Q: The target is a DUF86 domain-containing protein from Micrococcales: MTPAEAEAILALNDEIATALELRLDEAAFRSDWRVRFAAERVIERVFQATEAIDADRRESYFGVDGARYLRGLRNRLSHNYLATDYDIIWETISVDLPAVSDRLSDDATAAKTVLADAIAESAGNEDEWRGAHLRPTRNVDN

The starting binder is a nanobody: QVQLQESGGGLVQPGGSLRLSCAASGTPISASLMGWYRQAPGKERELVASISRSGVTKYAESVEGRFTISRDNVKNTLYLQMNSLKPEDTAMYYCRDALRNSWGQGTQVTVSS

Predicted structure:
Amino acid sequence: MTPAEAEAILALNDEIATALELRLDEAAFRSDWRVRFAAERVIERVFQATEAIDADRRESYFGVDGARYLRGLRNRLSHNYLATDYDIIWETISVDLPAVSDRLSDDATAAKTVLADAIAESAGNEDEWRGAHLRPTRNVDN
Amino acid sequence: QVQLQESGGGLVQPGGSLRLSCAASGTPISASLMGWYRQAPGKERELVASISRSGVTKYAESVEGRFTISRDNVKNTLYLQMNSLKPEDTAMYYCRDALRNSWGQGTQVTVSS
């Protein structure tokens, strides 16, 4: 798992948390365009996150036929935003994304460790860099 | 391309039963939210029943307890078992792949004594 993949997995986890909140009120989804807009943004960010996740991990999260599902959903959202039938959007946030959550949890925990280690490594490199800036240095080779 | 072909409609007496079938080609029906819709003359098309990728079913209130949606992933076929039919169920019934926004041609169900 690379740091970039770890970021994507955590982003996916965050969007699912939003889906879990949005699905609590189907009446609001059906009656309020702002709630539907939020749901569509969740789905768009899920697509962005999945692009940085390995294909095998993606299939383990979304199940058999997951690649077909994601491709179809992307195509649906990109073709005619105003004519979008909201049933597939509601099904995605209320059933499909919550089902991903259980299959994601181990990798989300691992992703937090990967990013924590990457941040610690960057801070160490930054301390060395700051030390070099505070002292006069001469470029040895040319 | 996704193609959907409905069958099993017909004329039936009140209280009777019918089983609608929707044969799908071009994609697995397990990869989509599949549904049955109906449209009576002069009315808007309405959802009757749906089944999600994971198998979660949903029914219109007017048919709950009487109709059952199911699927056979080996035959790639969606079904609607309609029991205790009423004259109000008279409509053209359509199969839909919601992910692809694909519709079948429809099959007529007529409930009349």
């Amino acid at each position: 798992m690379t740091p970039a993949e770890a970021e994507a997995i955590l982003a996916l986890n965050d969007e699912i948390a939003t889906a879990l909140e949005l699905r609590l009120d189907e009446a609001a989804f059906r009656s309020d365009w702002r709630v539907r807009f939020a749901a569509e943004r969740v789905i768009e960010r899920v697509f962005q996150a999945t692009e940085a996740i390995d294909a095998d991990r993606r299939e383990s999260y979304f199940g058999v036929d997951g690649a077909r599902y994601l491709r179809g959903l992307r195509n649906r959202l990109s073709h005619n935003y105003l004519a979008t039938d909201y049933d597939i959007i509601w099904e995605t946030i209320s059933v499909d994304l919550p089902a991903v959550s259980d299959r994601l949890s181990d990798d989300a925990t691992a992703a937090k460790t990967v990013l924590a280690d990457a941040i610690a490594e960057s801070a160490g490199n930054e301390d060395e860099w700051r030390g070099a800036h505070l002292r006069p240095t001469r470029n040895v080779d040319n | 391309q996704v193609q959907l072909q409905e069958s099993g409609g017909g004329l039936v007496q009140p209280g009777g039963s019918l089983r609608l079938s929707c044969a799908a080609s071009g994609t697995p029906i397990s990869a989509s939210l599949m549904g049955w819709y109906r449209q009576a003359p002069g009315k808007e098309r309405e959802l009757v029943a749906s089944i999600s990728r994971s198998g979660v079913t949903k029914y219109a209130e007017s048919v709950e307890g009487r109709f059952t949606i199911s699927r056979d992933n080996v035959k790639n076929t969606l079904y609607l078992q309609m029991n205790s039919l009423k004259p109000e169920d008279t409509a053209m019934y359509y199969c839909r792949d919601a992910l692809r926004n694909s519709w079948g041609q429809g099959t007529q169900v007529t409930v009349s004594s």

With each chain numbered sequentially, how does the binder sit?

A: In its CDR1, Ser30 hydrogen-bonds to target Asp65, and Leu33 rests against target Asp87, Ile88 and Glu91. In CDR2, Arg53 forms a salt bridge with target Asp96. In CDR3, Arg96 pairs with target Asp85, while Leu99 covers target Tyr69, Gly72, Leu73 and Ile88. Every effect here rests on a model's scoring of a predicted interface, so structures and outcomes alike are computed, not measured.

Q: What happens with isoleucine in place of the binder's Leu33 and tryptophan in place of Arg96?

A: The design scores below its parent, the best design so far. It has no reliable placement on the target, so any explanation is inference, but tryptophan cannot keep the salt bridge to target Asp85.

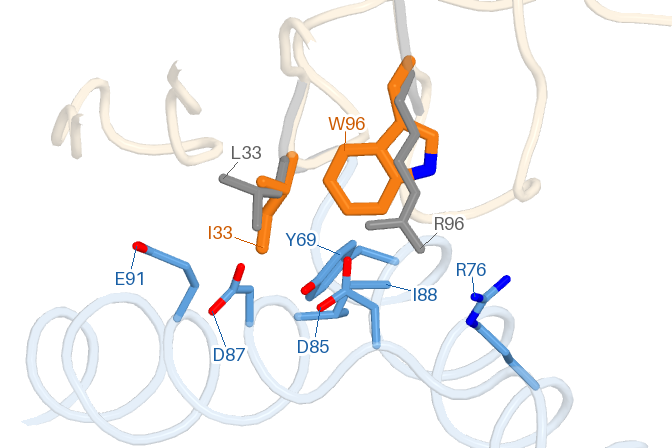
Isoleucine at 33 and tryptophan at 96 near target Asp85 and Ile88, with old side chains gray, new ones orange and target residues blue. In every panel, a dashed line is a polar contact in that particular model; only those that persist from model to model count as bonds in the text.

Q: And asparagine in place of Ser30, with arginine in place of Asn101?

A: The predicted effect is negative, and the pose is uncertain. Asn101 lies against target Arg76, so arginine there may bring two positive charges together.

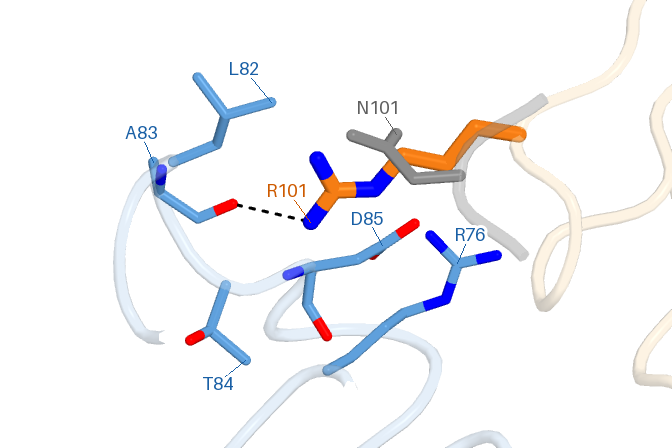
Arginine in place of Asn101, near target Arg76 and Asp85.

Q: What about glutamate in place of Ser52 and phenylalanine in place of Arg53?

A: They are predicted to destabilize the complex. The new contacts are unclear, but glutamate may repel target Glu91, which Ser52 hydrogen-bonds, and phenylalanine cannot reproduce arginine's polar links to target Asp96 and the Phe62 backbone.

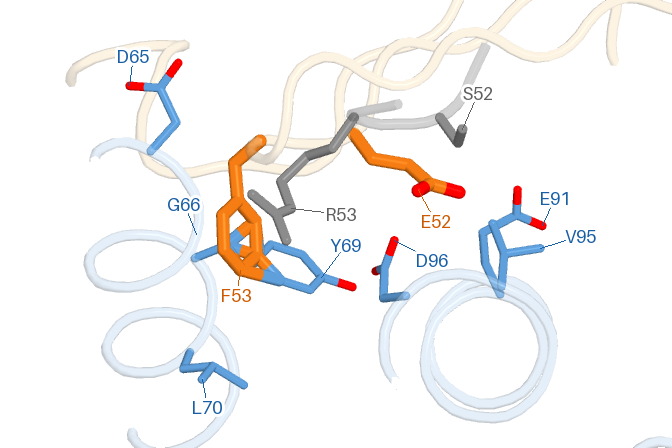
Glutamate at 52 and phenylalanine at 53, with target Tyr69, Glu91 and Asp96.

Q: How about threonine in place of Pro28, phenylalanine in place of Ser54 and arginine in place of Lys58?

A: That design is inferior by the score and lacks a dependable pose. Ser54 only grazes target Val95, and a bulky ring may not fit there. Arginine also preserves the positive charge near target Arg30.

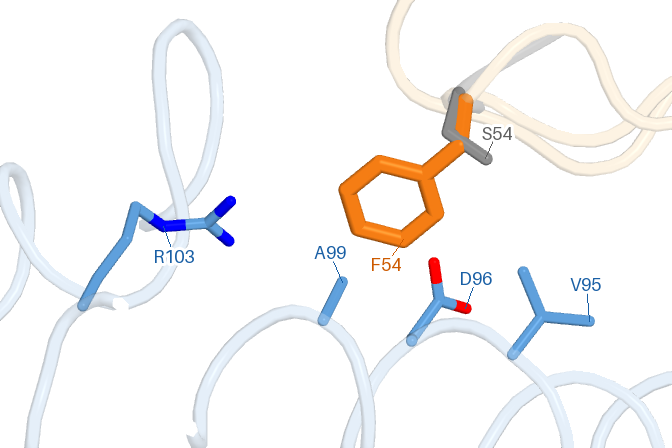
Phenylalanine in place of Ser54, overlaid on the parent's pose near target Val95 and Asp96.

Q: What of tryptophan in place of Leu99, with tyrosine in place of both Arg100 and Asn101?

A: It scores below the parent, with no settled placement. Three aromatic rings may crowd the target helix around Gly72, where leucine already lies close.

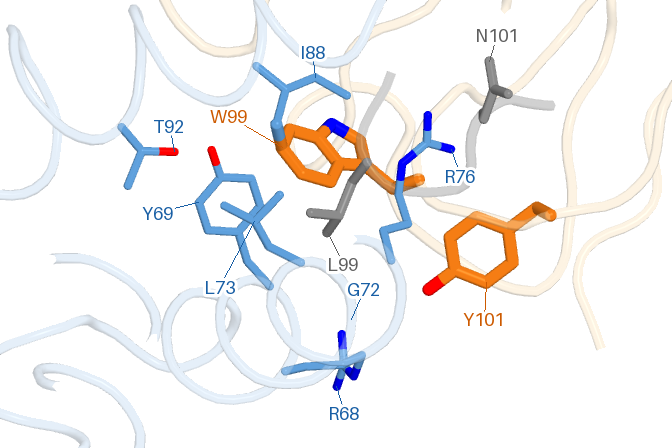
Tryptophan at 99 and tyrosine at 101, with target Tyr69, Gly72 and Arg76.

Q: And threonine in place of Pro28, with aspartate in place of Asn101?

A: This pair is predicted to stabilize the complex, and the design becomes the parent. Thr28 only brushes target Arg68, where proline packed, while Asp101 keeps the contact with target Arg76. A negative charge beside that arginine plausibly helps, though neither mutation is tested alone.

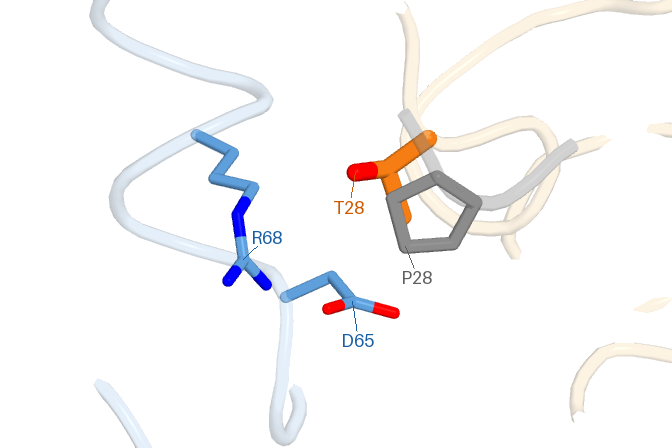
Threonine in place of Pro28, with target Asp65 and Arg68.

Q: What comes of lysine in place of Arg96 and valine in place of Leu99?

A: The design scores far below the new parent and cannot be placed reliably. In the parent, Arg96 bridges target Asp85 and Asp87. Lysine may not span both, and the shorter valine may cover less of the patch around target Tyr69.

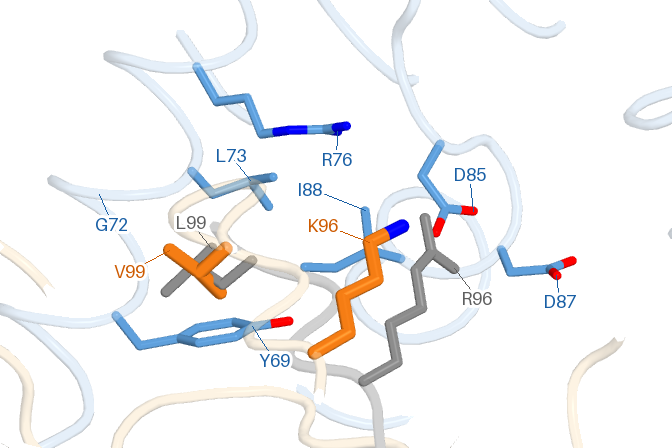
Lysine at 96 and valine at 99, with target Tyr69, Asp85 and Asp87.

Q: What about leucine in place of Ser52, methionine in place of Ala98 and isoleucine in place of Leu99?

A: The predicted effect is negative. Ser52 sits lightly against target Glu91 and Val95, where leucine may be too bulky or nonpolar, but without a trustworthy pose the contacts cannot identify the cause.

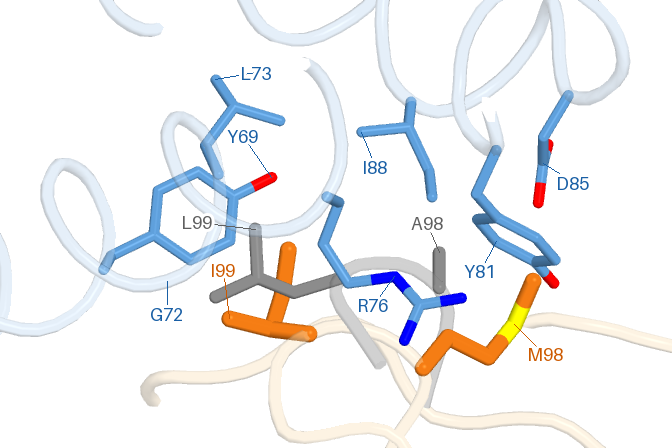
Methionine at 98 and isoleucine at 99, with target Tyr69, Arg76 and Ile88.

Q: And isoleucine in place of Thr28, with glutamate in place of Ser30?

A: The result is far inferior by the score, and its placement is unresolved. Glutamate probably turns serine's hydrogen bond with target Asp65 into repulsion between two acids.

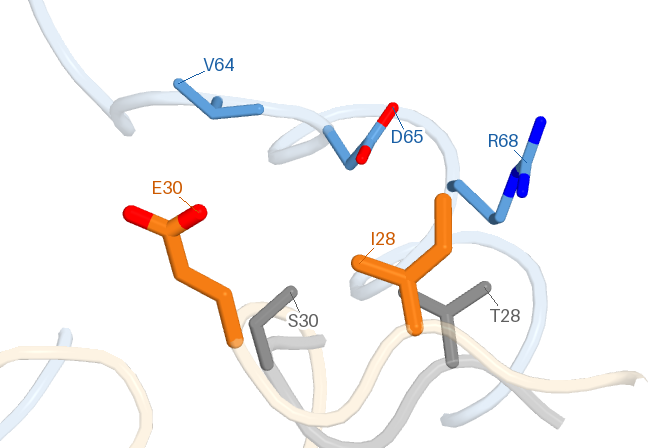
Isoleucine at 28 and glutamate at 30, with target Asp65 and Arg68.

Q: How does lysine in place of both Arg96 and Asp101 fare?

A: It is predicted to destabilize the complex greatly. No clear pose emerges, but Lys101 would face the like charge of target Arg76, and arginine's pairing with the target's two aspartates is again at risk.

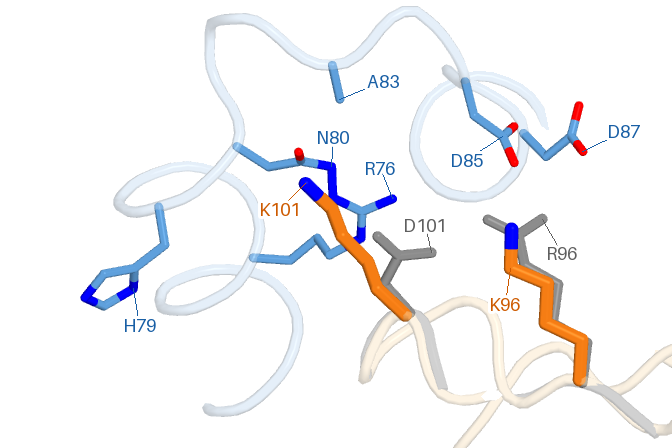
Lysines at 96 and 101, overlaid on the parent's pose near target Arg76, Asp85 and Asp87.

Q: What about glycine in place of Ala31 and serine in place of Arg53?

A: The predicted effect is strongly negative, with the geometry left uncertain. Glycine removes the methyl group resting on target Asp65, and serine is probably too short to reach arginine's partners, target Phe62, Tyr69 and Asp96.

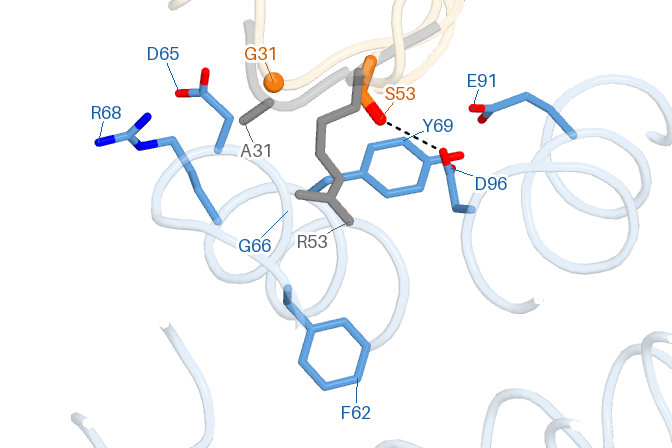
Glycine at 31 and serine at 53, with target Asp65, Tyr69 and Asp96.

Q: And glutamine in place of Arg53, with serine in place of Arg100?

A: This design scores above the parent, and both mutations carry forward. Gln53 stays against target Tyr69, trades the salt bridge with target Asp96 for a hydrogen bond, and bonds to the target backbone at Gly66 instead of Phe62. Length and polarity therefore seem to suffice without charge. Arg100 had no steady contact, and serine just skims target Arg76. Elsewhere, binder Ala31 gains contact with target Arg68, while binder Asp101 loses its packing against Arg76.

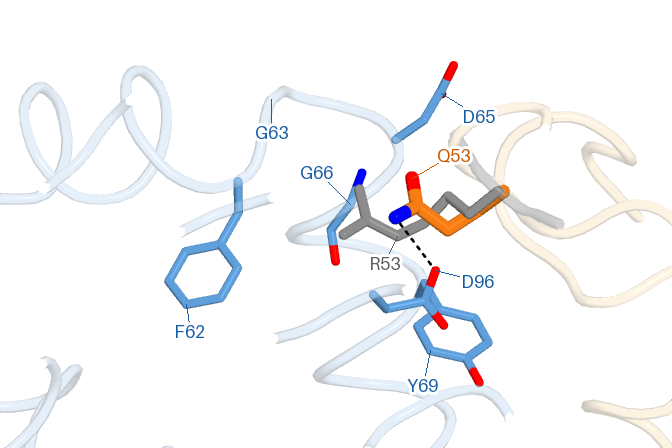
Glutamine in place of Arg53, with target Phe62, Gly66, Tyr69 and Asp96.

Q: What happens with phenylalanine in place of Ser30 and lysine in place of Leu99?

A: It scores far below the parent and has no credible pose. Phenylalanine cannot keep serine's hydrogen bond to target Asp65, and lysine would likely push a charge onto the nonpolar patch around target Leu73 and Ile88.

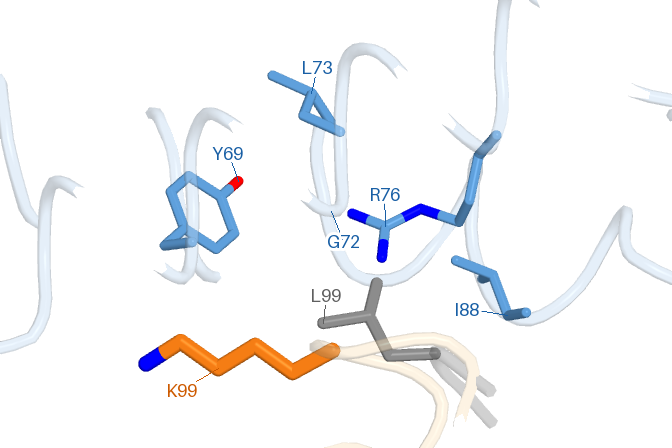
Lysine in place of Leu99, with target Tyr69, Leu73 and Ile88.

Q: How about threonine in place of Ser30, alanine in place of Leu33 and arginine in place of Ser52?

A: The design is inferior by the score. Arg52 gains hydrogen bonds to target Tyr69 and Thr92 and a salt bridge with target Asp96, but binder Gln53 loses its bond to that aspartate. Thr30 gives up the hydrogen bond to target Asp65, and Ala33 no longer reaches target Ile88 and Glu91. The losses apparently outweigh the gains.

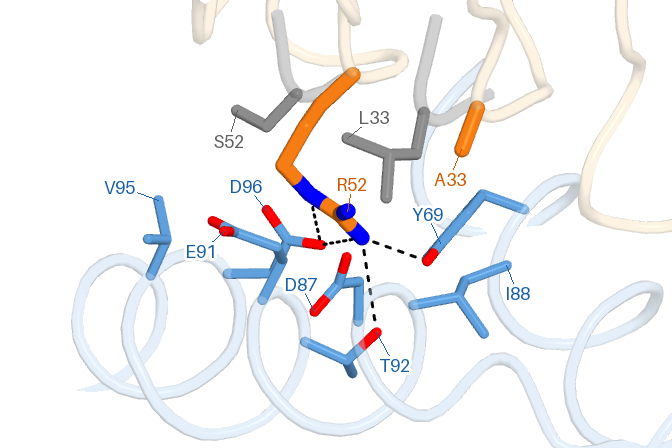
Alanine at 33 and arginine at 52, with target Tyr69, Ile88, Glu91 and Asp96.

Q: And valine in place of Leu33, leucine in place of Ala98 and isoleucine in place of Leu99?

A: That design is superior by the score, and all three mutations are kept. Val33 still meets target Ile88 and Glu91. Leu98 retains its backbone hydrogen bond to target Arg76 and adds packing against target Asp87 and Ile88. This may compensate for Ile99, which keeps target Tyr69 and Gly72 but lets go of Leu73, Arg76 and Ile88. Binder Tyr37 and Ser50 gain hydrogen bonds to target Asp87 and Glu91 respectively, while the side chain of binder Gln53 loses those to target Gly66 and Asp96.

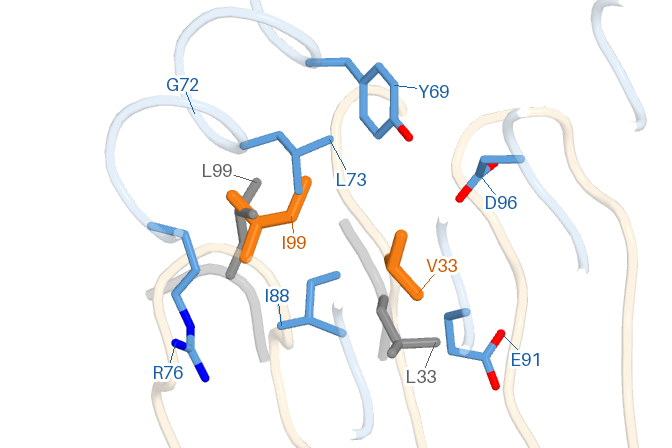
Valine at 33 and isoleucine at 99, with target Tyr69, Gly72, Ile88 and Glu91.

Q: Which design is best overall?

A: That one, which scores far above the start and has a confidently predicted interface: QVQLQESGGGLVQPGGSLRLSCAASGTTISASVMGWYRQAPGKERELVASISQSGVTKYAESVEGRFTISRDNVKNTLYLQMNSLKPEDTAMYYCRDLISDSWGQGTQVTVSS

It carries Thr28, Val33, Gln53, Leu98, Ile99, Ser100 and Asp101.

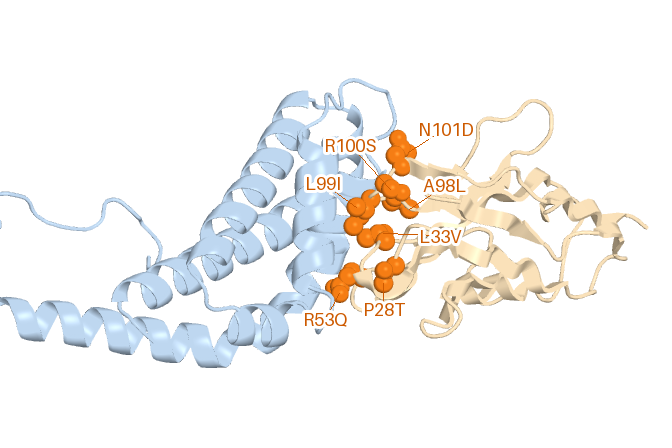
The whole final complex, with the target pale blue, the binder pale orange and side chains that differ from the start as orange spheres.

Q: What does this target want from a binder?

A: The predictions favor a nonpolar center, with medium-sized aliphatic side chains at binder positions 33, 98 and 99 covering target Tyr69, Gly72 and Ile88. Around it they favor hydrogen-bond donors for the target's acids: binder Ser30 for Asp65, Tyr37 for Asp87, Ser50 for Glu91 and Ser52 for Asp96. Binder position 53 suits a long polar side chain that lies along target Tyr69 and reaches the target backbone. The preferred charges are complementary, with binder Arg96 facing target Asp85 and binder Asp101 facing target Arg76.

They disfavor replacing binder Ser30 or Arg96, enlarging Ser52, putting serine or phenylalanine at 53, a charge or large ring at 99, and a positive charge at 101. Because every design combines mutations, each preference for a single position remains an inference.